# Tuning a nanobody against phosphatidylserine decarboxylase

The target is phosphatidylserine decarboxylase from a Planctomycetota bacterium.

Target sequence: MGRLARARIPRRLRPSLWTFVAKRLGIDAATVPGYLSDYPDFLTLFTRPLLPDSRPLPESSCWLSPADGRLVAHSTVTAEGSWVIKGTPYSTAELLPDGELNGLLGYQALQIYLSPKDYHRFHAPCDLQILSAVVEPGDLQPVDPSLTRRSMRVLVTNRRILLHCRNSDGTPFALLYVGALNVGGMSFPFDTTLGQGPWVRTSRTYDPPHLLAAGEEMGRFEFGSTVVVFAPPELRSLTELDGQTLARTPLLANPQGPETTPDTSSA

Starting nanobody, numbered sequentially along the chain: QLQLVESGGGLVQAGGSMRLSCAASGSIFGEVMGWHRQAPGKQRELVAAIVSMIEVADDSVKGRFTISRDNTKNTVYLQMNSLKVEDTAVYYCARKQGGEAEFHYWGQGTQVTVSS

Predicted structure:
Amino acid sequence: MGRLARARIPRRLRPSLWTFVAKRLGIDAATVPGYLSDYPDFLTLFTRPLLPDSRPLPESSCWLSPADGRLVAHSTVTAEGSWVIKGTPYSTAELLPDGELNGLLGYQALQIYLSPKDYHRFHAPCDLQILSAVVEPGDLQPVDPSLTRRSMRVLVTNRRILLHCRNSDGTPFALLYVGALNVGGMSFPFDTTLGQGPWVRTSRTYDPPHLLAAGEEMGRFEFGSTVVVFAPPELRSLTELDGQTLARTPLLANPQGPETTPDTSSA
Amino acid sequence: QLQLVESGGGLVQAGGSMRLSCAASGSIFGEVMGWHRQAPGKQRELVAAIVSMIEVADDSVKGRFTISRDNTKNTVYLQMNSLKVEDTAVYYCARKQGGEAEFHYWGQGTQVTVSS
Repeated sequence: MGRLARARIPRRLRPSLWTFVAKRLGIDAATVPGYLSDYPDFLTLFTRPLLPDSRPLPESSCWLSPADGRLVAHSTVTAEGSWVIKGTPYSTAELLPDGELNGLLGYQALQIYLSPKDYHRFHAPCDLQILSAVVEPGDLQPVDPSLTRRSMRVLVTNRRILLHCRNSDGTPFALLYVGALNVGGMSFPFDTTLGQGPWVRTSRTYDPPHLLAAGEEMGRFEFGSTVVVFAPPELRSLTELDGQTLARTPLLANPQGPETTPDTSSA
Repeated sequence: QLQLVESGGGLVQAGGSMRLSCAASGSIFGEVMGWHRQAPGKQRELVAAIVSMIEVADDSVKGRFTISRDNTKNTVYLQMNSLKVEDTAVYYCARKQGGEAEFHYWGQGTQVTVSS
């Protein structure tokens, strides 16, 4: 399966093949940087970068969407550790054992599904430091939400990586990246050994922590996947359930948002 | 094209202090800025970095070096106190490209020499 995605295509065939593939998957070829002949295999096309300057950061303070995709679930991390998403319960202990989510009780969890046509690199939602990474081994089952009950269980059965972070205020939060589809690789420029196997339970602490600016590329999926943002409860979602979201665009309103500016601001 | 120009280097006695400056030709607001150093025969290493109100520093300089910035002047500073002979190196100012994880813009460097 992964060998076909990395099979090198003769340069003269790439424009015709990639035009056909883009049309079949629903990829807008106008959003693919450079010439189609520059993409030697399917994986390279799948993990394409953004067009330069196509996604400028917003001027207002907010948390950005880390990824392109659809908001398929929005829930609260409960004290019981039980979550019900589309009728399927699971616990925080099933998602990440050893109390890895205990510091996030009461937080909101936003699940973003990346379909095969979507842009598959993910970006920092805010200015942040990465304190640690936890690798949880698991399967590579499909994460497509149209596969109802099966897709809900993939968060606790598929291999995944949790990043423990702090924002500029020192507030803790976390980002969970869930692998899918027989390849399931992830790559992280800040730690090139992360997400490349072997897939065994491991934990690593970064000293000093890795610093990323809001909107900075954080990593990429090699095939369809899911990102979960564990965010402070006071932030308000700017995206409705089942709504589309784009990396580097507003996702969560900062507590200093528009409602406090027009009528109460001295400016 | 973004340009980074370091200044403030020179010769200093051990135990002394020095402040390096890095002037940027464009806005540094919201960007990760860093100071790196390269001693003779060694690899370039991160000394300190800053984004927004978050700063980090290498263990070898914690408590002695402080990174700061002035967004209105597009300038980044490295205050170096309690200097040691081991701090002798060429110091480089650097900036990440927005949306990229590695430092992509580099200054030409400024020599810092700490004598005993």

All structures and effects on binding described here are computed predictions, not laboratory measurements.

## 1. V56T, K96S and A101P

With V56T, K96S and A101P in place, the nanobody is predicted to bind far worse. In the starting binder, Val56 rests against target Pro208, Pro209 and Leu211, and Ala101 against target Pro189. Binder Lys96 forms a salt bridge with target Glu216 and a hydrogen bond to the backbone of Leu211.

The variant cannot be placed reliably on the target. Losing the lysine's charge may matter, but the changes cannot be separated. The start remains the parent sequence.

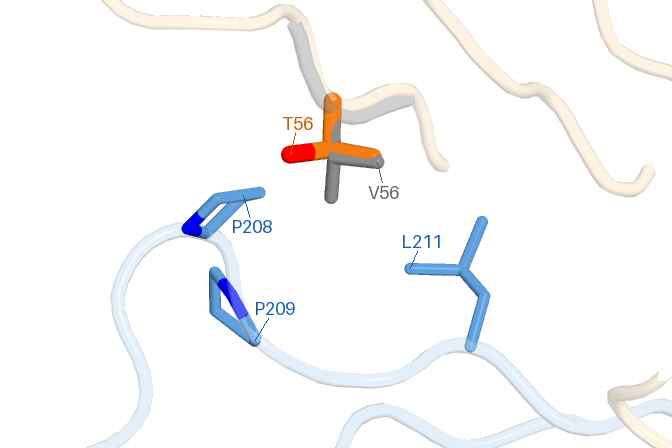
V56T laid onto the parent's pose near Pro208, Pro209 and Leu211, with the old side chain gray, the new one orange and target residues blue. Here and below, any dashes link polar atoms that lie close in one sampled model; the description keeps to bonds found in a majority of the models.

## 2. I54L

Modeling suggests that the binder gains affinity upon I54L. In CDR2, Ile54 lies against target Asp127, Leu128, Gln129, Ser168 and Leu211. Leucine keeps these neighbors and reaches Asn167 too, while binder Glu55 gains a backbone hydrogen bond to target Gln129.

Leucine branches farther from the backbone than isoleucine, which probably suits this surface better. This variant becomes the parent sequence.

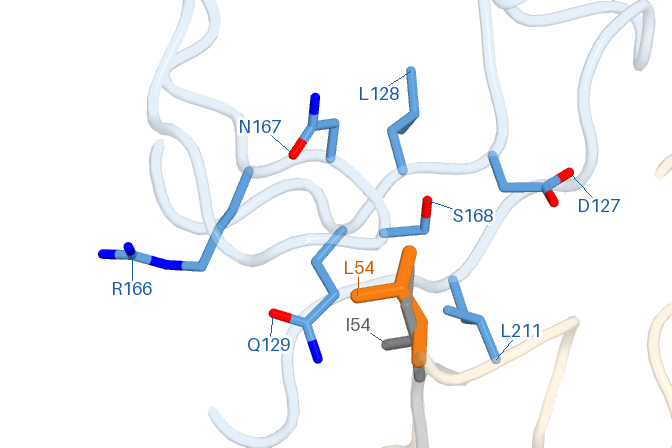
I54L among target Asp127, Leu128, Gln129, Asn167, Ser168 and Leu211.

## 3. V32I, A49P, E55D and G99F

This variant carries V32I, A49P, E55D and G99F, and predicted binding is greatly diminished. In the parent, CDR1's Val32 sits against target Leu211, Leu212 and Ala213, and binder Glu55 makes its backbone bond. Binder Ala49 and Gly99 only graze the target.

No dependable pose emerges. Proline might distort the start of CDR2, or isoleucine might crowd position 32. The parent sequence stays.

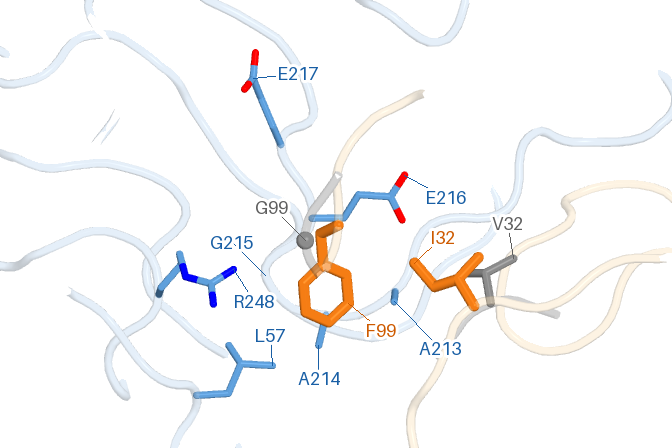
G99F and V32I laid onto the parent's pose, with target Leu57, Ala213 through Glu217, and Arg248.

## 4. G30E, I50P, L54I and E55D

The model suggests that G30E, I50P, L54I and E55D together severely hinder recognition. Binder Gly30 and Ile50 have only light contact with target Ala213 and Leu211, respectively, while L54I undoes the earlier gain.

The new contacts are too uncertain to read, although proline removes a backbone hydrogen bond donor and could unsettle CDR2. None of these changes is kept.

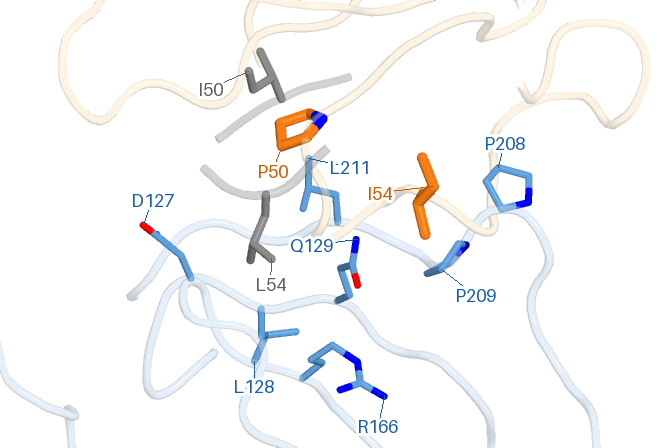
L54I and I50P laid onto the parent's pose, near target Asp127, Leu128, Gln129 and Leu211.

## 5. G30H, V51T, K96R and G99F

With G30H, V51T, K96R and G99F installed, the nanobody is expected to be an inferior binder. Its Thr51 keeps valine's contacts with target Asp127, Leu211 and Ala213 and adds a hydrogen bond to Asp127. Binder His30 reaches target Leu57, Phe99 meets target Leu50 and Arg248, and Arg96 preserves lysine's polar bonds.

These added contacts do not explain the decline, though burying a hydroxyl beside target Leu211 may carry a cost. The parent sequence is unchanged.

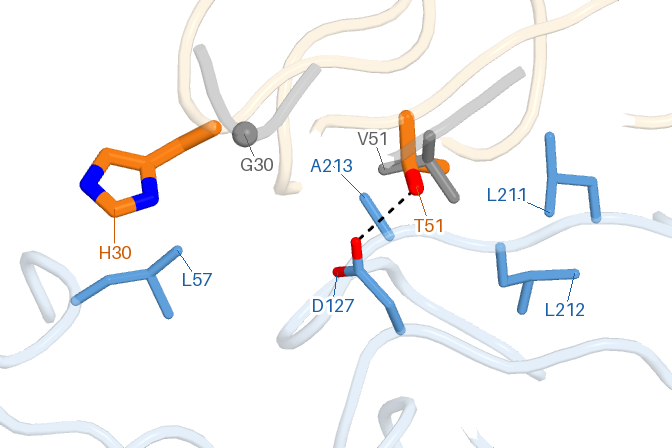
V51T and G30H with target Leu57, Asp127, Leu211, Leu212 and Ala213.

## 6. M53R

The binder is changed by M53R, and what follows is a predicted improvement in binding. Met53 in CDR2 merely brushes target Ser168, whereas arginine forms a salt bridge with target Asp169. A long, positive side chain appears to put an underused position to work, and it joins the parent sequence.

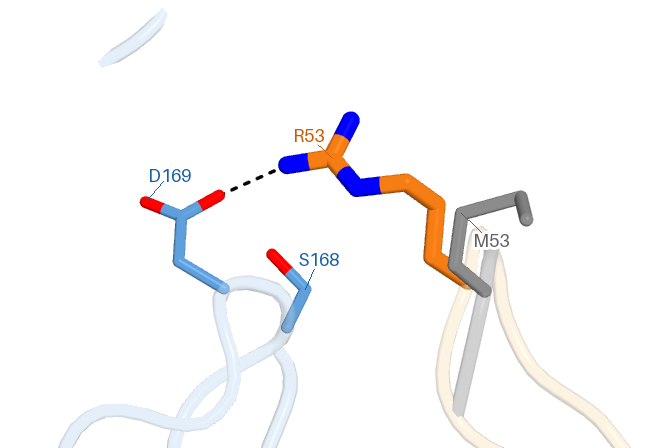
M53R beside target Ser168 and Asp169.

## 7. A49I, V56I, G98K and G99R

With A49I, V56I, G98K and G99R in place, modeled binding is far worse. In the parent, binder Val56 nestles against target Gln129, Pro208, Pro209 and Leu211, while the other positions make little or no contact.

The variant has no trustworthy pose. Extra bulk near target Leu211 or lost glycine flexibility in CDR3 could be responsible. The changes are dropped.

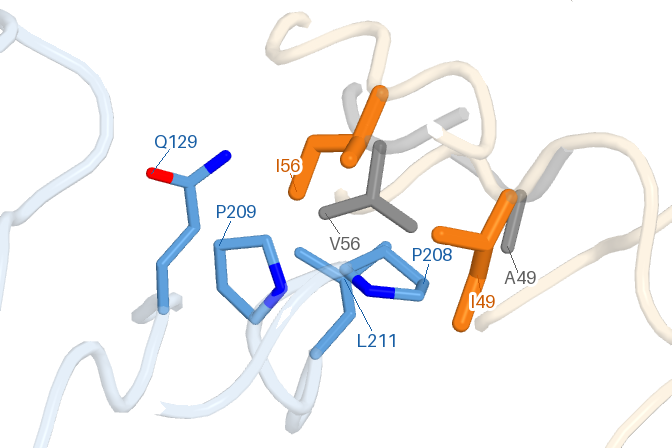
V56I and A49I laid onto the parent's pose, near target Gln129, Pro208, Pro209 and Leu211.

## 8. F29T, E55T and E100K

Upon F29T, E55T and E100K, the binder gains affinity in the model. Its position 29 still has no steady partner, Thr55 keeps the backbone bond to target Gln129, and position 100 still skims target Glu216. Binder Val32 loses contact with target Leu211.

The contacts offer no clear explanation, though shedding negative charge near an acidic surface may help. All three changes enter the parent sequence.

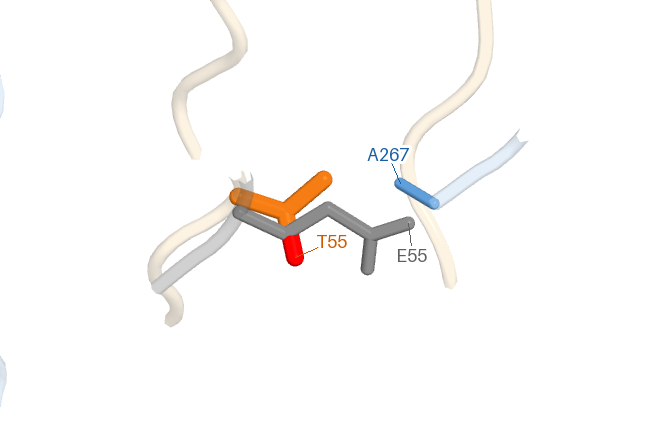
E55T with target Ala267.

## 9. K96R

This variant carries K96R alone, and computed binding is diminished. In CDR3, arginine retains the salt bridge with target Glu216 and the hydrogen bond to the Leu211 backbone, but loses lysine's close packing against Glu216. The backbone bond between binder Gly99 and target Glu217 also disappears.

The charge is the same, so arginine's broader tip may fit this loop less well. The parent sequence keeps lysine.

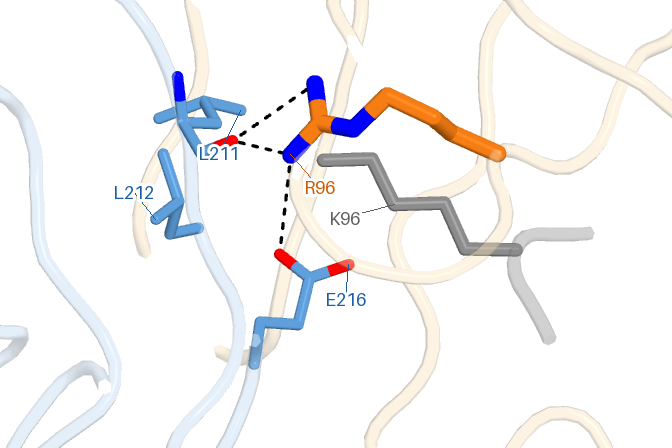
K96R with target Leu211, Leu212 and Glu216.

## 10. V32Q, S52K, V56Y and G99Y

The model suggests that V32Q, S52K, V56Y and G99Y greatly hinder recognition. Binder Gln32 trades valine's nonpolar contacts for a hydrogen bond to the target's Leu211 backbone. Lys52 loses serine's hydrogen bond to target Asp127, Tyr56 adds contact with target Pro208, and Tyr99 leaves target Glu217 for Pro189.

The pose shifts, and binder Arg53 loses its salt bridge. The larger side chains probably cannot all fit the original arrangement, and none is retained.

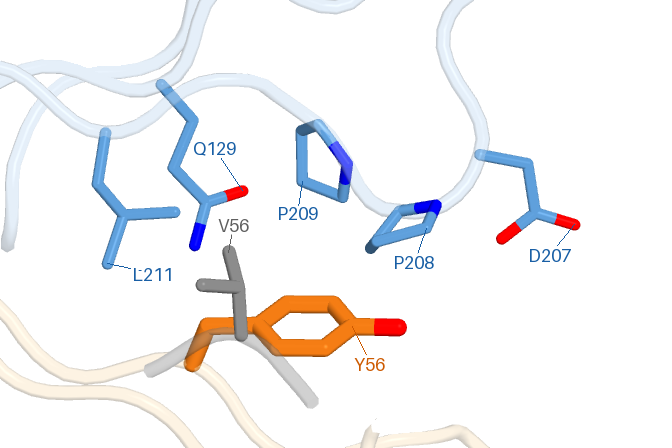
V56Y with target Gln129, Asp207, Pro208, Pro209 and Leu211.

## 11. E31Y, K96R, Q97S and K100E

With E31Y, K96R, Q97S and K100E installed, the nanobody is predicted to be a superior binder. Its positions 31 and 97 have no steady contacts before or after, and position 100 stays peripheral. Arg96 again keeps the polar bonds but loses packing against target Glu216. Binder Gly98 gains a backbone hydrogen bond to target Arg248, while Ala101 leaves target Pro189.

Because K96R alone is unfavorable, the accompanying changes seem to compensate, perhaps by reshaping CDR3. This becomes the parent sequence.

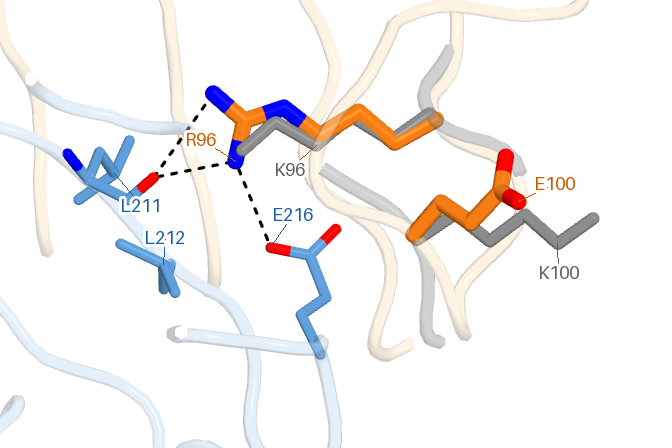
K96R and K100E with target Leu211, Leu212 and Glu216.

## 12. V32H, S52K and R96H

The binder is changed by V32H, S52K and R96H, and the predicted result is a large impairment. Both histidines hydrogen-bond to target Glu216, and Lys52 replaces serine's hydrogen bond with salt bridges to target Asp127 and Asp263.

However, binder position 32 leaves target Leu212 and Ala213, and position 96 loses its salt bridge and its bond to target Leu211. These losses may outweigh the new bonds. The parent sequence stands.

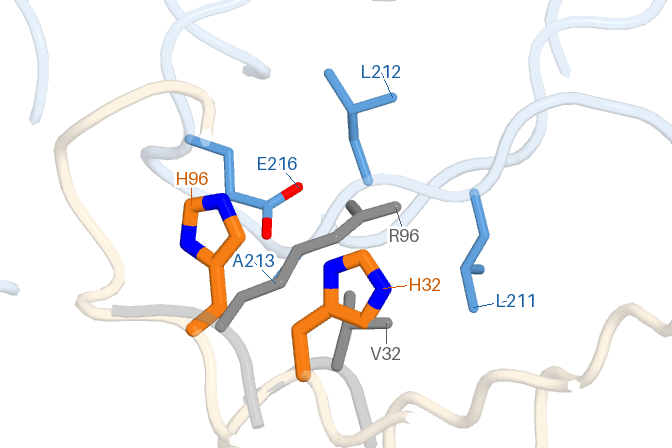
V32H and R96H with target Leu211, Leu212, Ala213 and Glu216.

## 13. V32W

With V32W in place, the nanobody is expected to bind far worse. Its Val32 fits against target Leu212 and Ala213, whereas the tryptophan variant finds no convincing placement. The large ring is probably too bulky here, consistent with the poor showing of every variant that enlarges this residue. Valine stays.

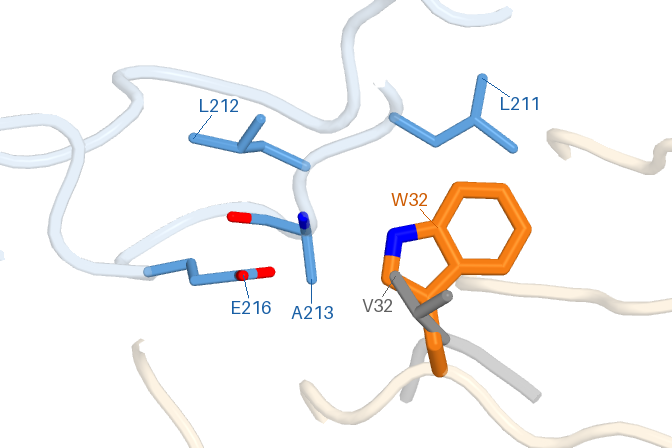
V32W with target Leu211, Leu212, Ala213 and Glu216.

## 14. V51A

Modeling suggests a large loss of affinity upon V51A. Alanine still touches target Asp127, Leu211 and Ala213, but other contacts rearrange. Binder Ser52 now bonds to target Asp127 through the backbone, Leu54 loses target Asn167, and Gly98 loses target Arg248.

Valine's methyl groups likely fill space that keeps the interface seated. The parent sequence retains it.

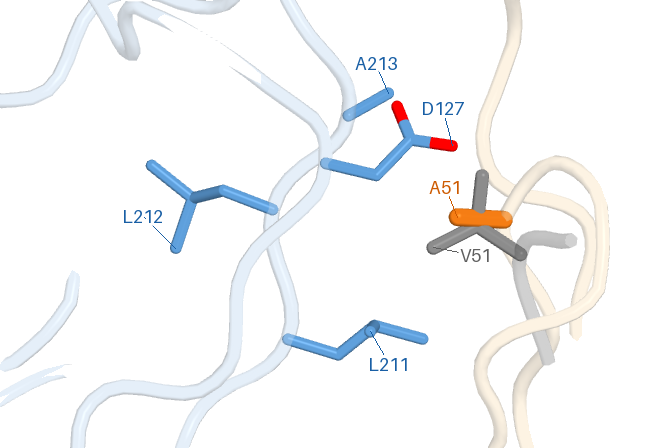
V51A with target Asp127, Leu211, Leu212 and Ala213.

## 15. R53K, V56T, A57Y and R96S

This variant carries R53K, V56T, A57Y and R96S, and predicted binding is diminished. Binder Lys53 preserves the salt bridge with target Asp169, Thr56 hydrogen-bonds to the target's Pro209 backbone, and Tyr57, like alanine, hardly reaches target Pro208.

Binder Ser96 hydrogen-bonds to target Glu216 but cannot form a salt bridge. Leu54 also loses target Asp127 and Leu211, and Thr55 loses its backbone bond. Any of these losses could contribute, and the variant is set aside.

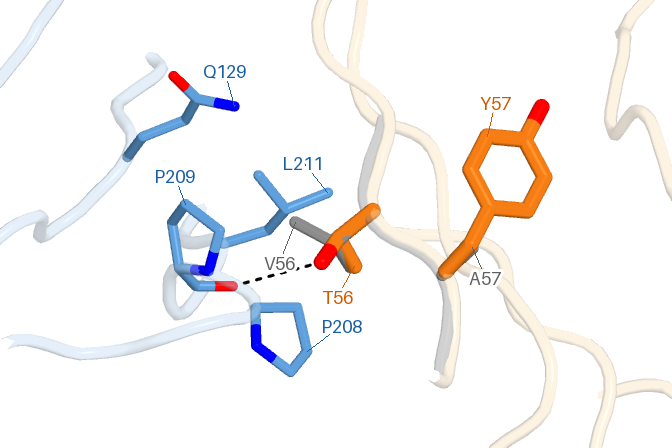
V56T and A57Y with target Gln129, Pro208, Pro209 and Leu211.

## What this target wants from a binder

Variant 11 is the best overall and is predicted to bind far better than the start, with a confidently modeled interface. It carries F29T, E31Y, M53R, I54L, E55T, K96R and Q97S.

Final sequence: QLQLVESGGGLVQAGGSMRLSCAASGSITGYVMGWHRQAPGKQRELVAAIVSRLTVADDSVKGRFTISRDNTKNTVYLQMNSLKVEDTAVYYCARRSGGEAEFHYWGQGTQVTVSS

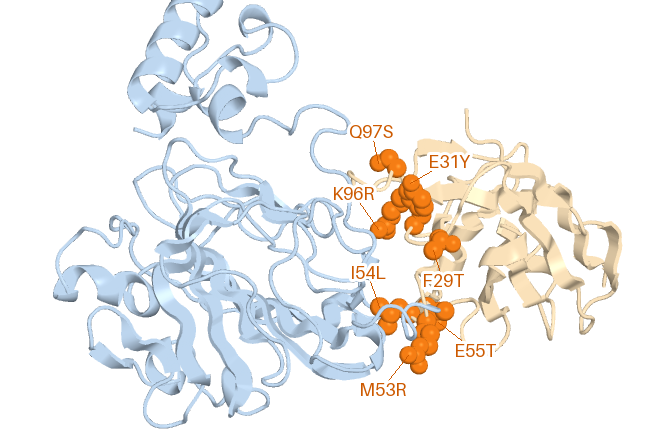
The final complex, with the target pale blue, the binder pale orange and side chains that differ from the start as orange spheres.

The predictions favor closely fitting nonpolar side chains around target Leu211 through Ala213: valine at binder positions 32, 51 and 56, and leucine at 54. Single changes support the choices at 32, 51 and 54, while the case for 56 rests on combined changes.

Around this core, they favor partners for the target's acidic residues: binder Ser52 for Asp127, Arg53 for Asp169, and a long, positive side chain at 96 for Glu216. Lysine does better at 96 in the direct comparison, although the best design has arginine. Binder Gly98 and Gly99 add backbone hydrogen bonds.

The predictions argue against enlarging binder Val32 or shrinking Val51. Less directly, they discourage removing the charge at 96, introducing prolines or replacing the CDR3 glycines with bulky residues.